Designing an antibody against an Asgard Roadblock/LAMTOR2 protein

How can an antibody grip a surface where oily side chains lie among charges of both signs? This largely helical site, on a Roadblock/LAMTOR2 domain-containing protein from the Asgard group, asks a binder to cover hydrophobic groups without burying charges that lack partners. All structures and binding effects here are computed predictions, not experimental findings.

Target: MNNESINVTAEKLLQELMEKAGASDIVLTTEEGLPCCSVHEHKGSINVEGTAAMLIDTIRSISSLLALQSIDSQDNFRHMNIRTEQGSLLICRSDHFTMALKFKGQKARRAGLATQSAKRYLDEIEELFRIFF

Starting antibody Fv: VH: EVQLVQSGRGLVRPGGSLRLSCAASGFSFSVYPMSWVRQGPGMGLEWVSTINDDGDETYYVDSVKGRFTISRDNSKDTLFLHMTSLRAEDTAVYYCAKLLVGNYGEALATSWGQGTLVTVSS VL: DIVMTQSPSTLSASVGDRVTITCRASQSIGNELAWYQQKPGKAPKLLMYKASSLYTGVPSRFSGSGSGTEFTLTISSLQTDDFATYYCQKSDIDTSTFGPGTKVEIK

Folding the sequences together gives this model.
């Protein structure tokens, strides 16, 4: 299957988001945990395949936590901002995709402000893939 | 909100020139192809021109080739149609449209501008 | 060049009626047909794509069918908001052809 045009468009969307939001890396993954595309300030700075696989595990863990709180086990997070001492990881979900945005240094303080931008770009990605596969 | 706001309305004599503009907001303008579609008074829709995302490939309906030029400025999120040697049959409402394009060249106009009336009359 | 035709050119109907509009292509276009709705003084709106798929926000009373050279758009129970002109389209990035339109009017 040649999906080059669609994947190139998705990559351009992620590149624009990375620049606007000040992220150092963005990974887009499917609901099955396969990386769809990614963009980086520096090649090889993160493990893309490992990130995609671990995002699925994160979704499952959150589902289990919610069930233990007597919250509907089919419910799950829409976004998460994980603040560390050295950075942040913003995770946003749409119907069929999960996007992880990494922030370093000073920009990590503002990672939460990127949530609405990330959701807009996910909507563009959802429309693109919904219409064409 | 995807928005395409058009300007450049005009009344022009045959043989004259006019430039239409279409300002985009609410989406990533530079990653999508764009098109112009026109509609004469009491008439149906007619595709006029398409431009790819980078602006380096353009396509025209035969009736406007050599007279119309589609262009874009991705730094200003703006699409243009430069029209020269205008004829009475070019009188129409001109719409800009955002295209969503698949891997086999299929294209859908998913968002449209409000339209710009161009009248070519002596 | 592909020629698109539509029938009827004008259709009079009442609220609640089932309405069917036909589009024909001069040669096979597979399922690569879109439908647009246009109200007087307004820009067109994308209604359907790939012959039978509803675009986002389009009511389920709209349906489409067909492949090859003959396609239909059906409105199962016409509403006041549906009085408009409907265009079919075969569109590729380097060419595009619209049908001549079908106007749906109040009876």
């Amino acid at each position: 299957m040649n999906n080059e045009s669609i994947n190139v468009t998705a990559e351009k969307l992620l590149q624009e988001l990375m620049e606007k939001a000040g992220a150092s890396d963005i990974v887009l993954t499917t609901e099955e945990g396969l990386p769809c595309c990614s963009v980086h300030e520096h090649k090889g700075s993160i493990n893309v395949e490992g990130t995609a696989a671990m995002l699925i595990d994160t979704i499952r863990s959150i589902s289990s936590l919610l069930a233990l709180q007597s919250i509907d086990s089919q419910d799950n997070f829409r976004h998460m901002n994980i603040r560390t001492e050295q950075g942040s990881l913003l995770i946003c979900r749409s119907d069929h995709f999960t996007m992880a945005l990494k922030f370093k240094g000073q920009k990590a303080r503002r990672a939460g402000l990127a949530t609405q931008s990330a959701k807009r770009y996910l909507d563009e990605i959802e429309e693109l893939f919904r219409i064409f596969f | 909100e995807v928005q395409l706001v058009q300007s450049g309305r005009g009344l022009v004599r045959p043989g004259g020139s006019l430039r239409l503009s279409c300002a985009a907001s609410g989406f990533s303008f530079s990653v999508y192809p764009m098109s112009w579609v026109r509609q004469g008074p009491g008439m149906g829709l007619e595709w006029v021109s398409t431009i790819n995302d980078d602006g380096d490939e353009t396509y025209y309906v035969d009736s406007v080739k050599g007279r119309f030029t589609i262009s874009r400025d991705n730094s200003k999120d703006t699409l243009f149609l430069h029209m020269t040697s205008l004829r009475a049959e070019d009188t129409a409402v001109y719409y800009c449209a955002k295209l969503l394009v698949g891997n086999y060249g299929e294209a859908l106009a998913t968002s449209w501008g409000q339209g710009t009336l161009v009248t070519v009359s002596s | 060049d592909i020629v698109m035709t539509q029938s009827p050119s004008t259709l009079s109907a009442s609220v609640g009626d089932r309405v069917t509009i036909t589009c024909r292509a001069s040669q096979s276009i597979g399922n690569e047909l879109a439908w647009y709705q246009q109200k007087p003084g307004k820009a067109p709106k994308l209604l359907m794509y790939k012959a039978s798929s509803l675009y986002t926000g389009v009511p389920s009373r709209f349906s489409g069918s067909g492949s090859g050279t003959e396609f239909t758009l059906t409105i199962s129970s016409l509403q006041t908001d549906d009085f408009a002109t409907y265009y079919c389209q075969k569109s590729d990035i380097d060419t595009s052809t619209f049908g001549p339109g079908t106007k749906v009017e109040i009876k």

H: and L: mark the antibody's heavy and light chains, and target residues have no prefix. Numbering is sequential along each chain. Each variant is built on, and compared with, the best design so far.

1. Problem: H:S28 in CDR-H1 hydrogen-bonds to E16 and, through its backbone, to E124. L:S96 in CDR-L3 has no steady contact. What do H:S28->T and L:S96->V do? Solution: The variant is predicted to bind much more weakly, with no reliable pose. Both changes add a branched side chain, but their effects cannot be separated.

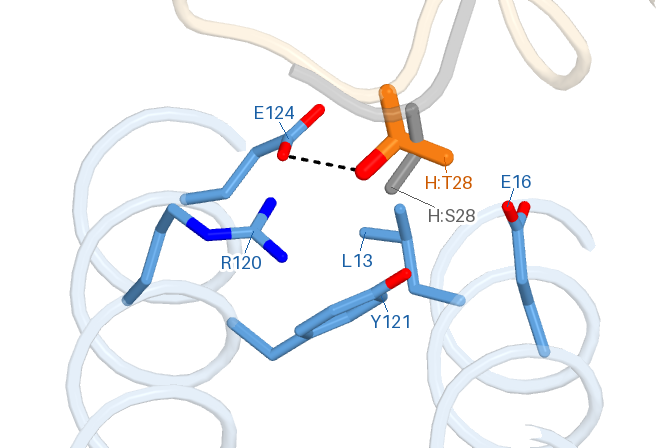
H:S28->T is shown near E16 and E124, with the old side chain gray, the new one orange and target residues blue. Only one of the repeated predictions is pictured each time, with dashes for its possible hydrogen bonds; some don't hold up in repeat predictions, and the text doesn't count them.

2. Problem: H:G26 in CDR-H1 grazes R120 and E124, while H:E57 in CDR-H2 makes no lasting contact. How do H:G26->E and H:E57->K fare? Solution: Predicted binding is tighter, and both changes carry forward. H:E26 only brushes R120 and H:K57 has no steady partner. Attraction between glutamate and arginine may help, but the contacts leave the gain unexplained.

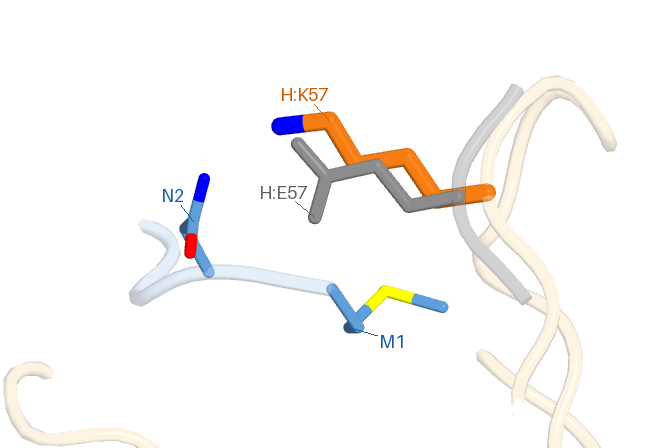
H:E57->K is shown with M1 and N2.

3. Problem: H:D53 in CDR-H2 forms a salt bridge with K12 but lies near the like-charged E4. H:L100 in CDR-H3 rests against E127 and F132. What follows from H:D53->N and H:L100->R? Solution: The model predicts much weaker binding and finds no convincing pose. Asparagine gives up the charge that pairs with K12, and arginine brings charge to a hydrophobic contact. Either could be costly.

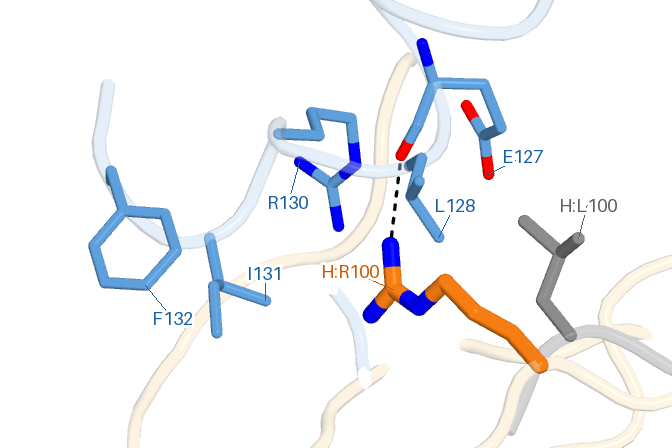
H:L100->R is shown with E127, I131 and F132.

4. Problem: H:L100 lies against E127 and F132. L:Y55 in CDR-L2 hydrogen-bonds to E127 and touches I131. What happens with H:L100->E and L:Y55->D? Solution: This variant is expected to bind far more weakly, and its placement is uncertain. Two new carboxylates near E127 would probably repel it and cover the hydrophobic residues poorly.

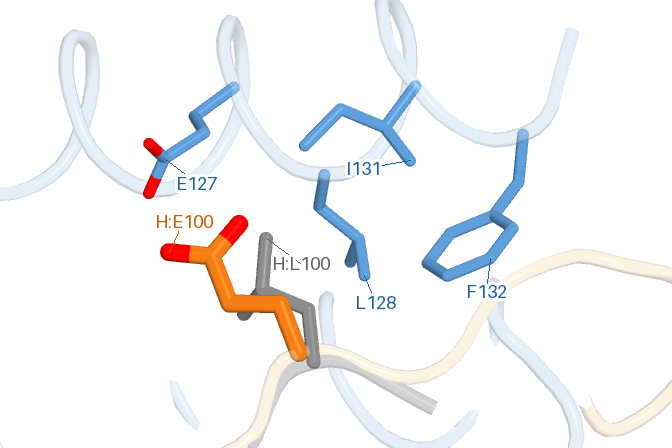
H:L100->E, overlaid on the earlier design's pose, is shown with E127 and F132.

5. Problem: Neither H:D54 in CDR-H2 nor L:D92 in CDR-L3 touches the target steadily. Do H:D54->E and L:D92->N matter? Solution: The pair is predicted to bind more tightly and joins the best design so far. H:E54 forms a salt bridge with K12, plausibly because glutamate reaches one carbon farther. L:N92 makes no steady contact, though its contribution cannot be excluded.

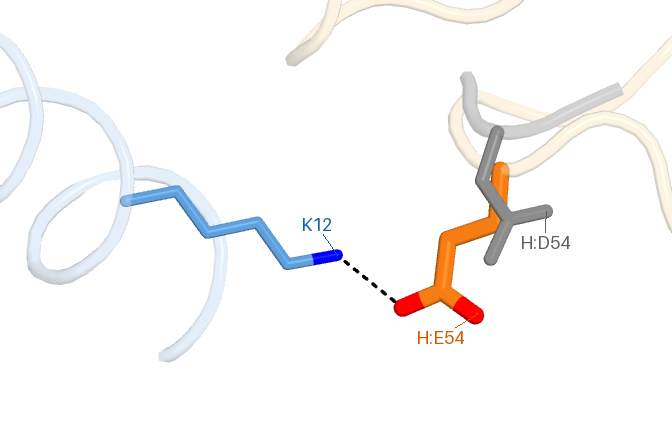
H:D54->E is shown with K12.

6. Problem: H:D53 pairs with K12, and the framework residue L:Y49 leans on I131. What is the effect of H:D53->Y with L:Y49->G? Solution: Binding is predicted to weaken. H:Y53 lies against E4 and K12, L:G49 scarcely reaches I131, and H:E54 loses its salt bridge. New contacts, from H:V101 to E4 and from H:L108 and L:K50 to F132, apparently fail to make up for leaving K12 without either acid.

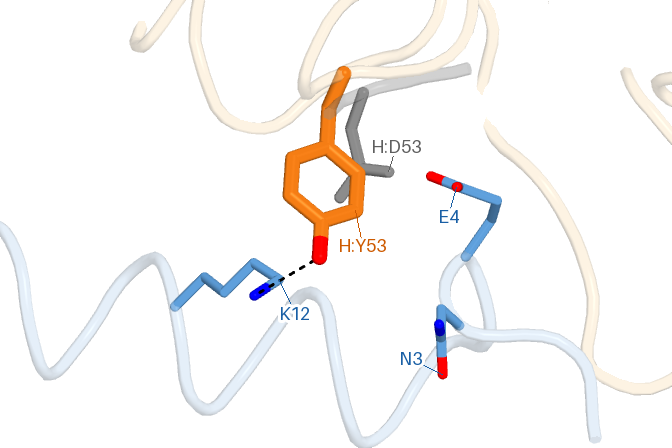
H:D53->Y is shown with E4 and K12.

7. Problem: H:G102 in CDR-H3 skims I6 and F132, while L:Y55 hydrogen-bonds to E127 and covers it and I131. How does the design respond to H:G102->L and L:Y55->D? Solution: It is predicted to bind much more weakly. H:L102 meets I131 and L:D55 forms a salt bridge with R130, but H:L100 trades E127 and F132 for I6, and H:E54 releases K12. The rearrangement suggests that the new contacts come at the expense of better ones.

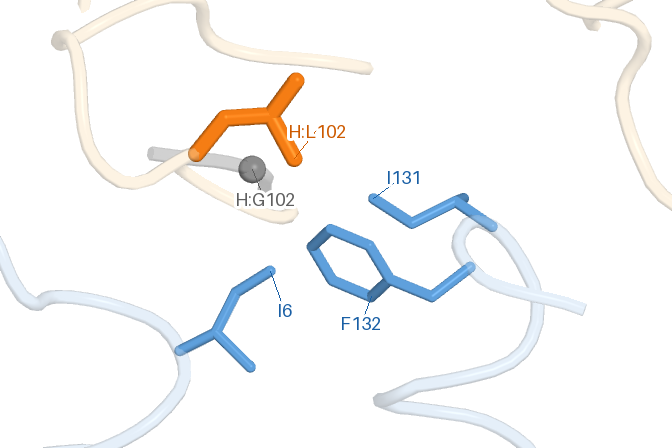
H:G102->L is shown with I6, I131 and F132.

8. Problem: H:S28 hydrogen-bonds to E16 and E124, and L:Y49 sits against I131. What comes of H:S28->H and L:Y49->W? Solution: Much weaker binding is predicted, without a trustworthy pose. Both side chains grow, so crowding at either position is a possible cause.

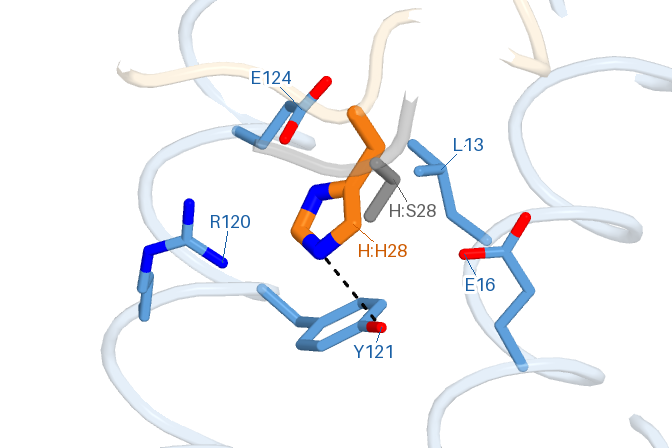
H:S28->H is shown with E16, Y121 and E124.

9. Problem: H:E54 pairs with K12, and H:E106 in CDR-H3 lies against F132. What do the aromatic changes H:E54->Y and H:E106->W bring? Solution: The variant is predicted to bind far more weakly and settles into no clear pose. Tyrosine cannot form the salt bridge, and tryptophan may be too bulky beside F132.

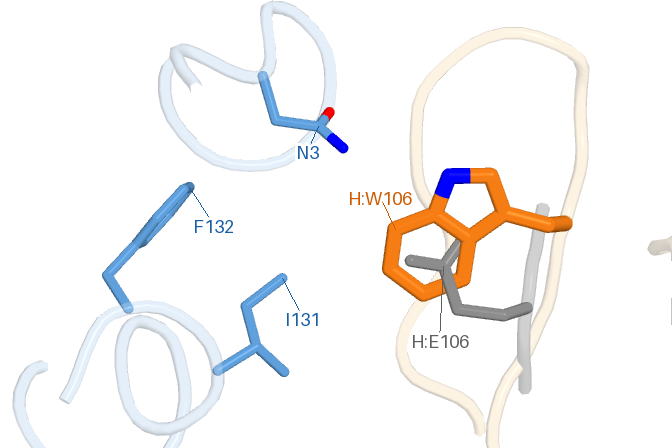
H:E106->W is shown with N3, I131 and F132.

10. Problem: H:S28 bonds to E16 and E124, while nearby H:V31 nestles against K12 and L13. How do H:S28->T and H:V31->L compare? Solution: Predicted binding is much weaker, and the pose is unresolved. Enlarging two residues in CDR-H1 may spoil its fit against the helices.

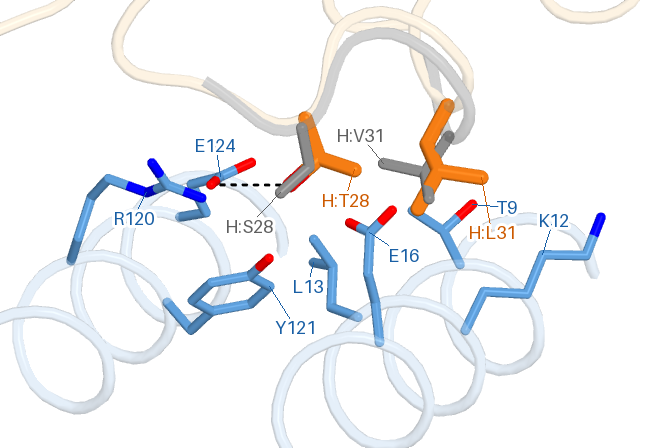
H:S28->T and H:V31->L are shown with K12, L13, E16 and E124.

11. Problem: With H:S28 bonded to E16 and E124, and L:Y49 against I131, what do H:S28->Q and L:Y49->E achieve? Solution: The model expects far weaker binding. H:Q28 touches L13, hydrogen-bonds to Y121 and keeps the backbone bond to E124, but loses E16. L:E49 still touches I131 and pairs with R130, which loses its bond to L:T56. Both H:L100 and H:E106 leave F132, which may outweigh the new polar contacts.

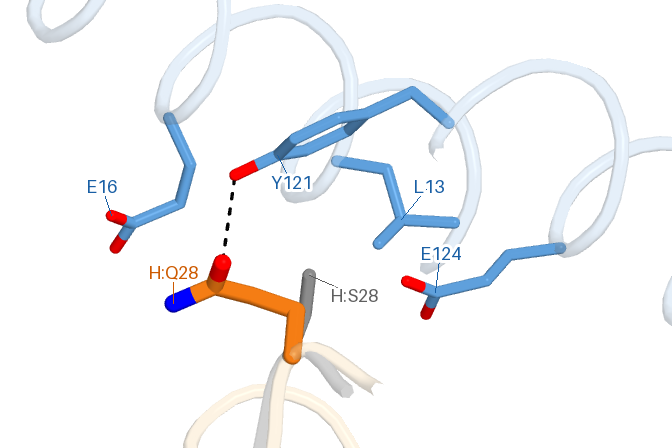
H:S28->Q is shown with L13, E16, Y121 and E124.

12. Problem: In the best design so far, H:E26 forms a salt bridge with R120, and H:V31 contacts K12 and L13. What results from H:E26->W and H:V31->I? Solution: The variant is predicted to bind more weakly. H:I31 keeps the same partners, but H:W26 only grazes R120 and H:E54 parts from K12. The lost charge pairs may be responsible.

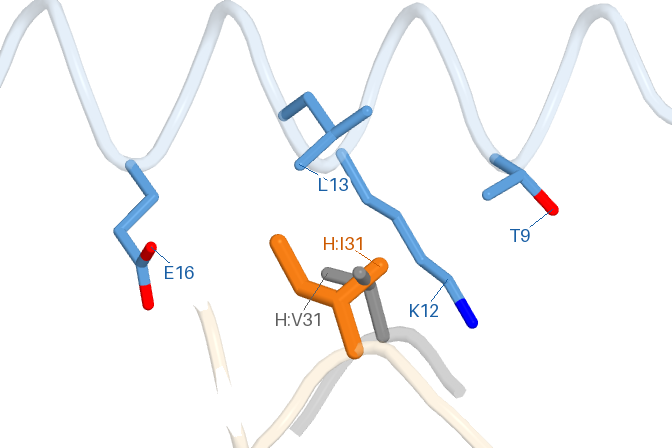
H:V31->I is shown with K12 and L13.

13. Problem: L:Y49 and L:Y55 both contact I131, and L:Y55 also touches and hydrogen-bonds to E127. Where do L:Y49->V and L:Y55->I lead? Solution: Tighter binding is predicted, and both changes are kept. The new residues hardly touch I131, but H:L100 now reaches it, H:L108 meets F132, and L:K50 hydrogen-bonds to the F132 backbone. Smaller nonpolar side chains may let these neighbors settle closer. The gain comes despite losing the bridge from H:E54 to K12, so that bridge seems dispensable.

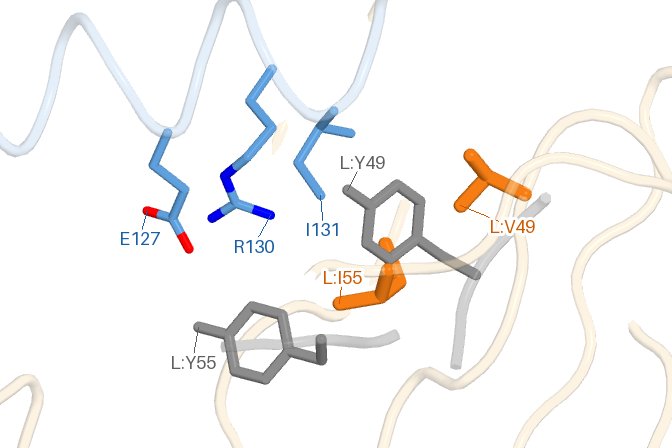
L:Y49->V and L:Y55->I are shown with E127, R130 and I131.

14. Problem: H:S28 bonds to E16 and E124, and H:E106 rests on F132. What is expected from H:S28->T with H:E106->Q? Solution: This variant is predicted to bind more weakly. H:T28 bonds to E124 and presses against L13, E16 and Y121, but loses the hydrogen bond to E16. Although L:I55 gains contact with I131, H:Q106 and L:K50 both ease away from F132. Either the missing bond or the looser hold on F132 could explain the result.

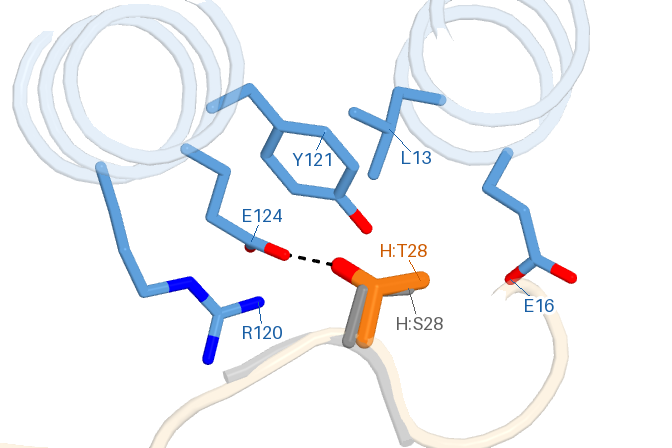
H:S28->T is shown with L13, E16, Y121 and E124.

15. Problem: H:S28 bonds to E16 and E124, while H:K98 in CDR-H3 forms a salt bridge with E127. What about H:S28->T with H:K98->P? Solution: Binding is predicted to be much weaker, with no dependable pose. Since H:T28 is compatible with a pose in variant 14, suspicion falls on proline, which removes the charge and may distort the loop's base.

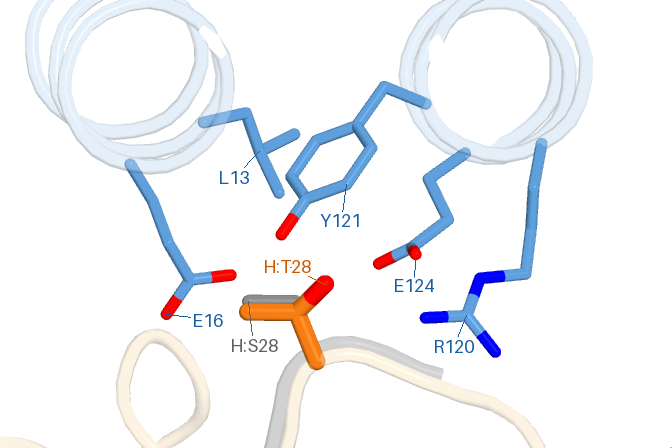
H:S28->T, overlaid on the earlier design's pose, is shown with E16 and E124.

16. Problem: H:Y32 in CDR-H1 touches and hydrogen-bonds to E124. H:N103 in CDR-H3 bonds to the backbone of N3, S5 and I6 and lies against N3, E4 and I6. How do H:Y32->E and H:N103->L perform? Solution: The prediction is far weaker binding, with no credible placement. Glutamate probably repels E124, and leucine's side chain cannot replace the amide's hydrogen bonds.

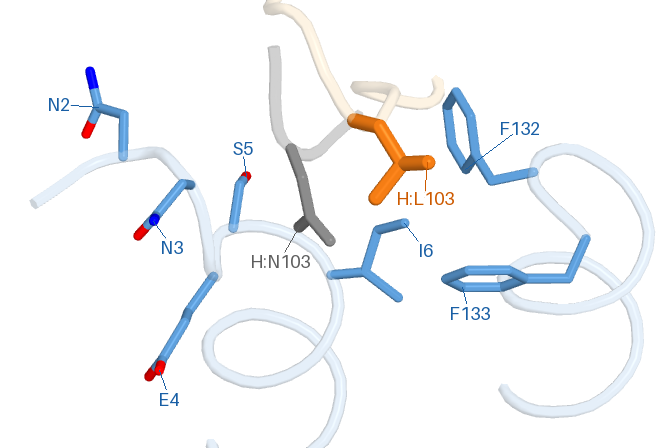
H:N103->L, overlaid on the earlier design's pose, is shown with N3, E4, S5 and I6.

The best design overall is variant 13, carrying H:G26->E, H:D54->E, H:E57->K, L:Y49->V, L:Y55->I and L:D92->N. It is predicted to bind much more tightly than the start, with moderate confidence in the modelled interface.

Final design: VH: EVQLVQSGRGLVRPGGSLRLSCAASEFSFSVYPMSWVRQGPGMGLEWVSTINDEGDKTYYVDSVKGRFTISRDNSKDTLFLHMTSLRAEDTAVYYCAKLLVGNYGEALATSWGQGTLVTVSS VL: DIVMTQSPSTLSASVGDRVTITCRASQSIGNELAWYQQKPGKAPKLLMVKASSLITGVPSRFSGSGSGTEFTLTISSLQTDDFATYYCQKSNIDTSTFGPGTKVEIK

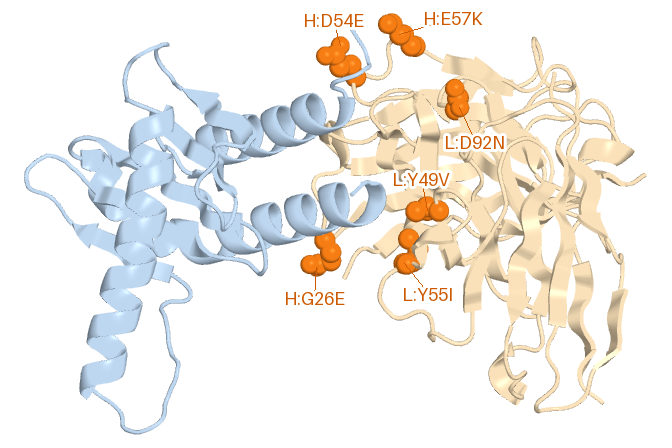
The final complex shows the target in pale blue, the antibody in pale orange and side chains that differ from the start as orange spheres.

What does this target want? Because the changes come in pairs, preferences at single positions remain inferences. The predictions favor covering I131 and F132 with CDR-H3, using leucines at H:100 and H:108 alongside H:E106 and H:T110, with moderately sized nonpolar residues at L:49 and L:55. Around this patch, they favor an acid at H:53 for K12, lysine at H:98 for E127, and hydrogen bonds from L:T56 to R130 and from L:K50 to the F132 backbone. The amide of H:N103 suits the target's N-terminal backbone, and an acid at H:26 may help near R120.

In CDR-H1, the predictions favor a small hydroxyl side chain at H:28 for E16, valine at H:31 against K12 and L13, and tyrosine at H:32 for E124. They disfavor enlarging H:28 or H:31, putting charge at H:100, and adding acids beside E124 or E127. A new salt bridge to R130 appears to be a poor trade when contact with F132 is lost.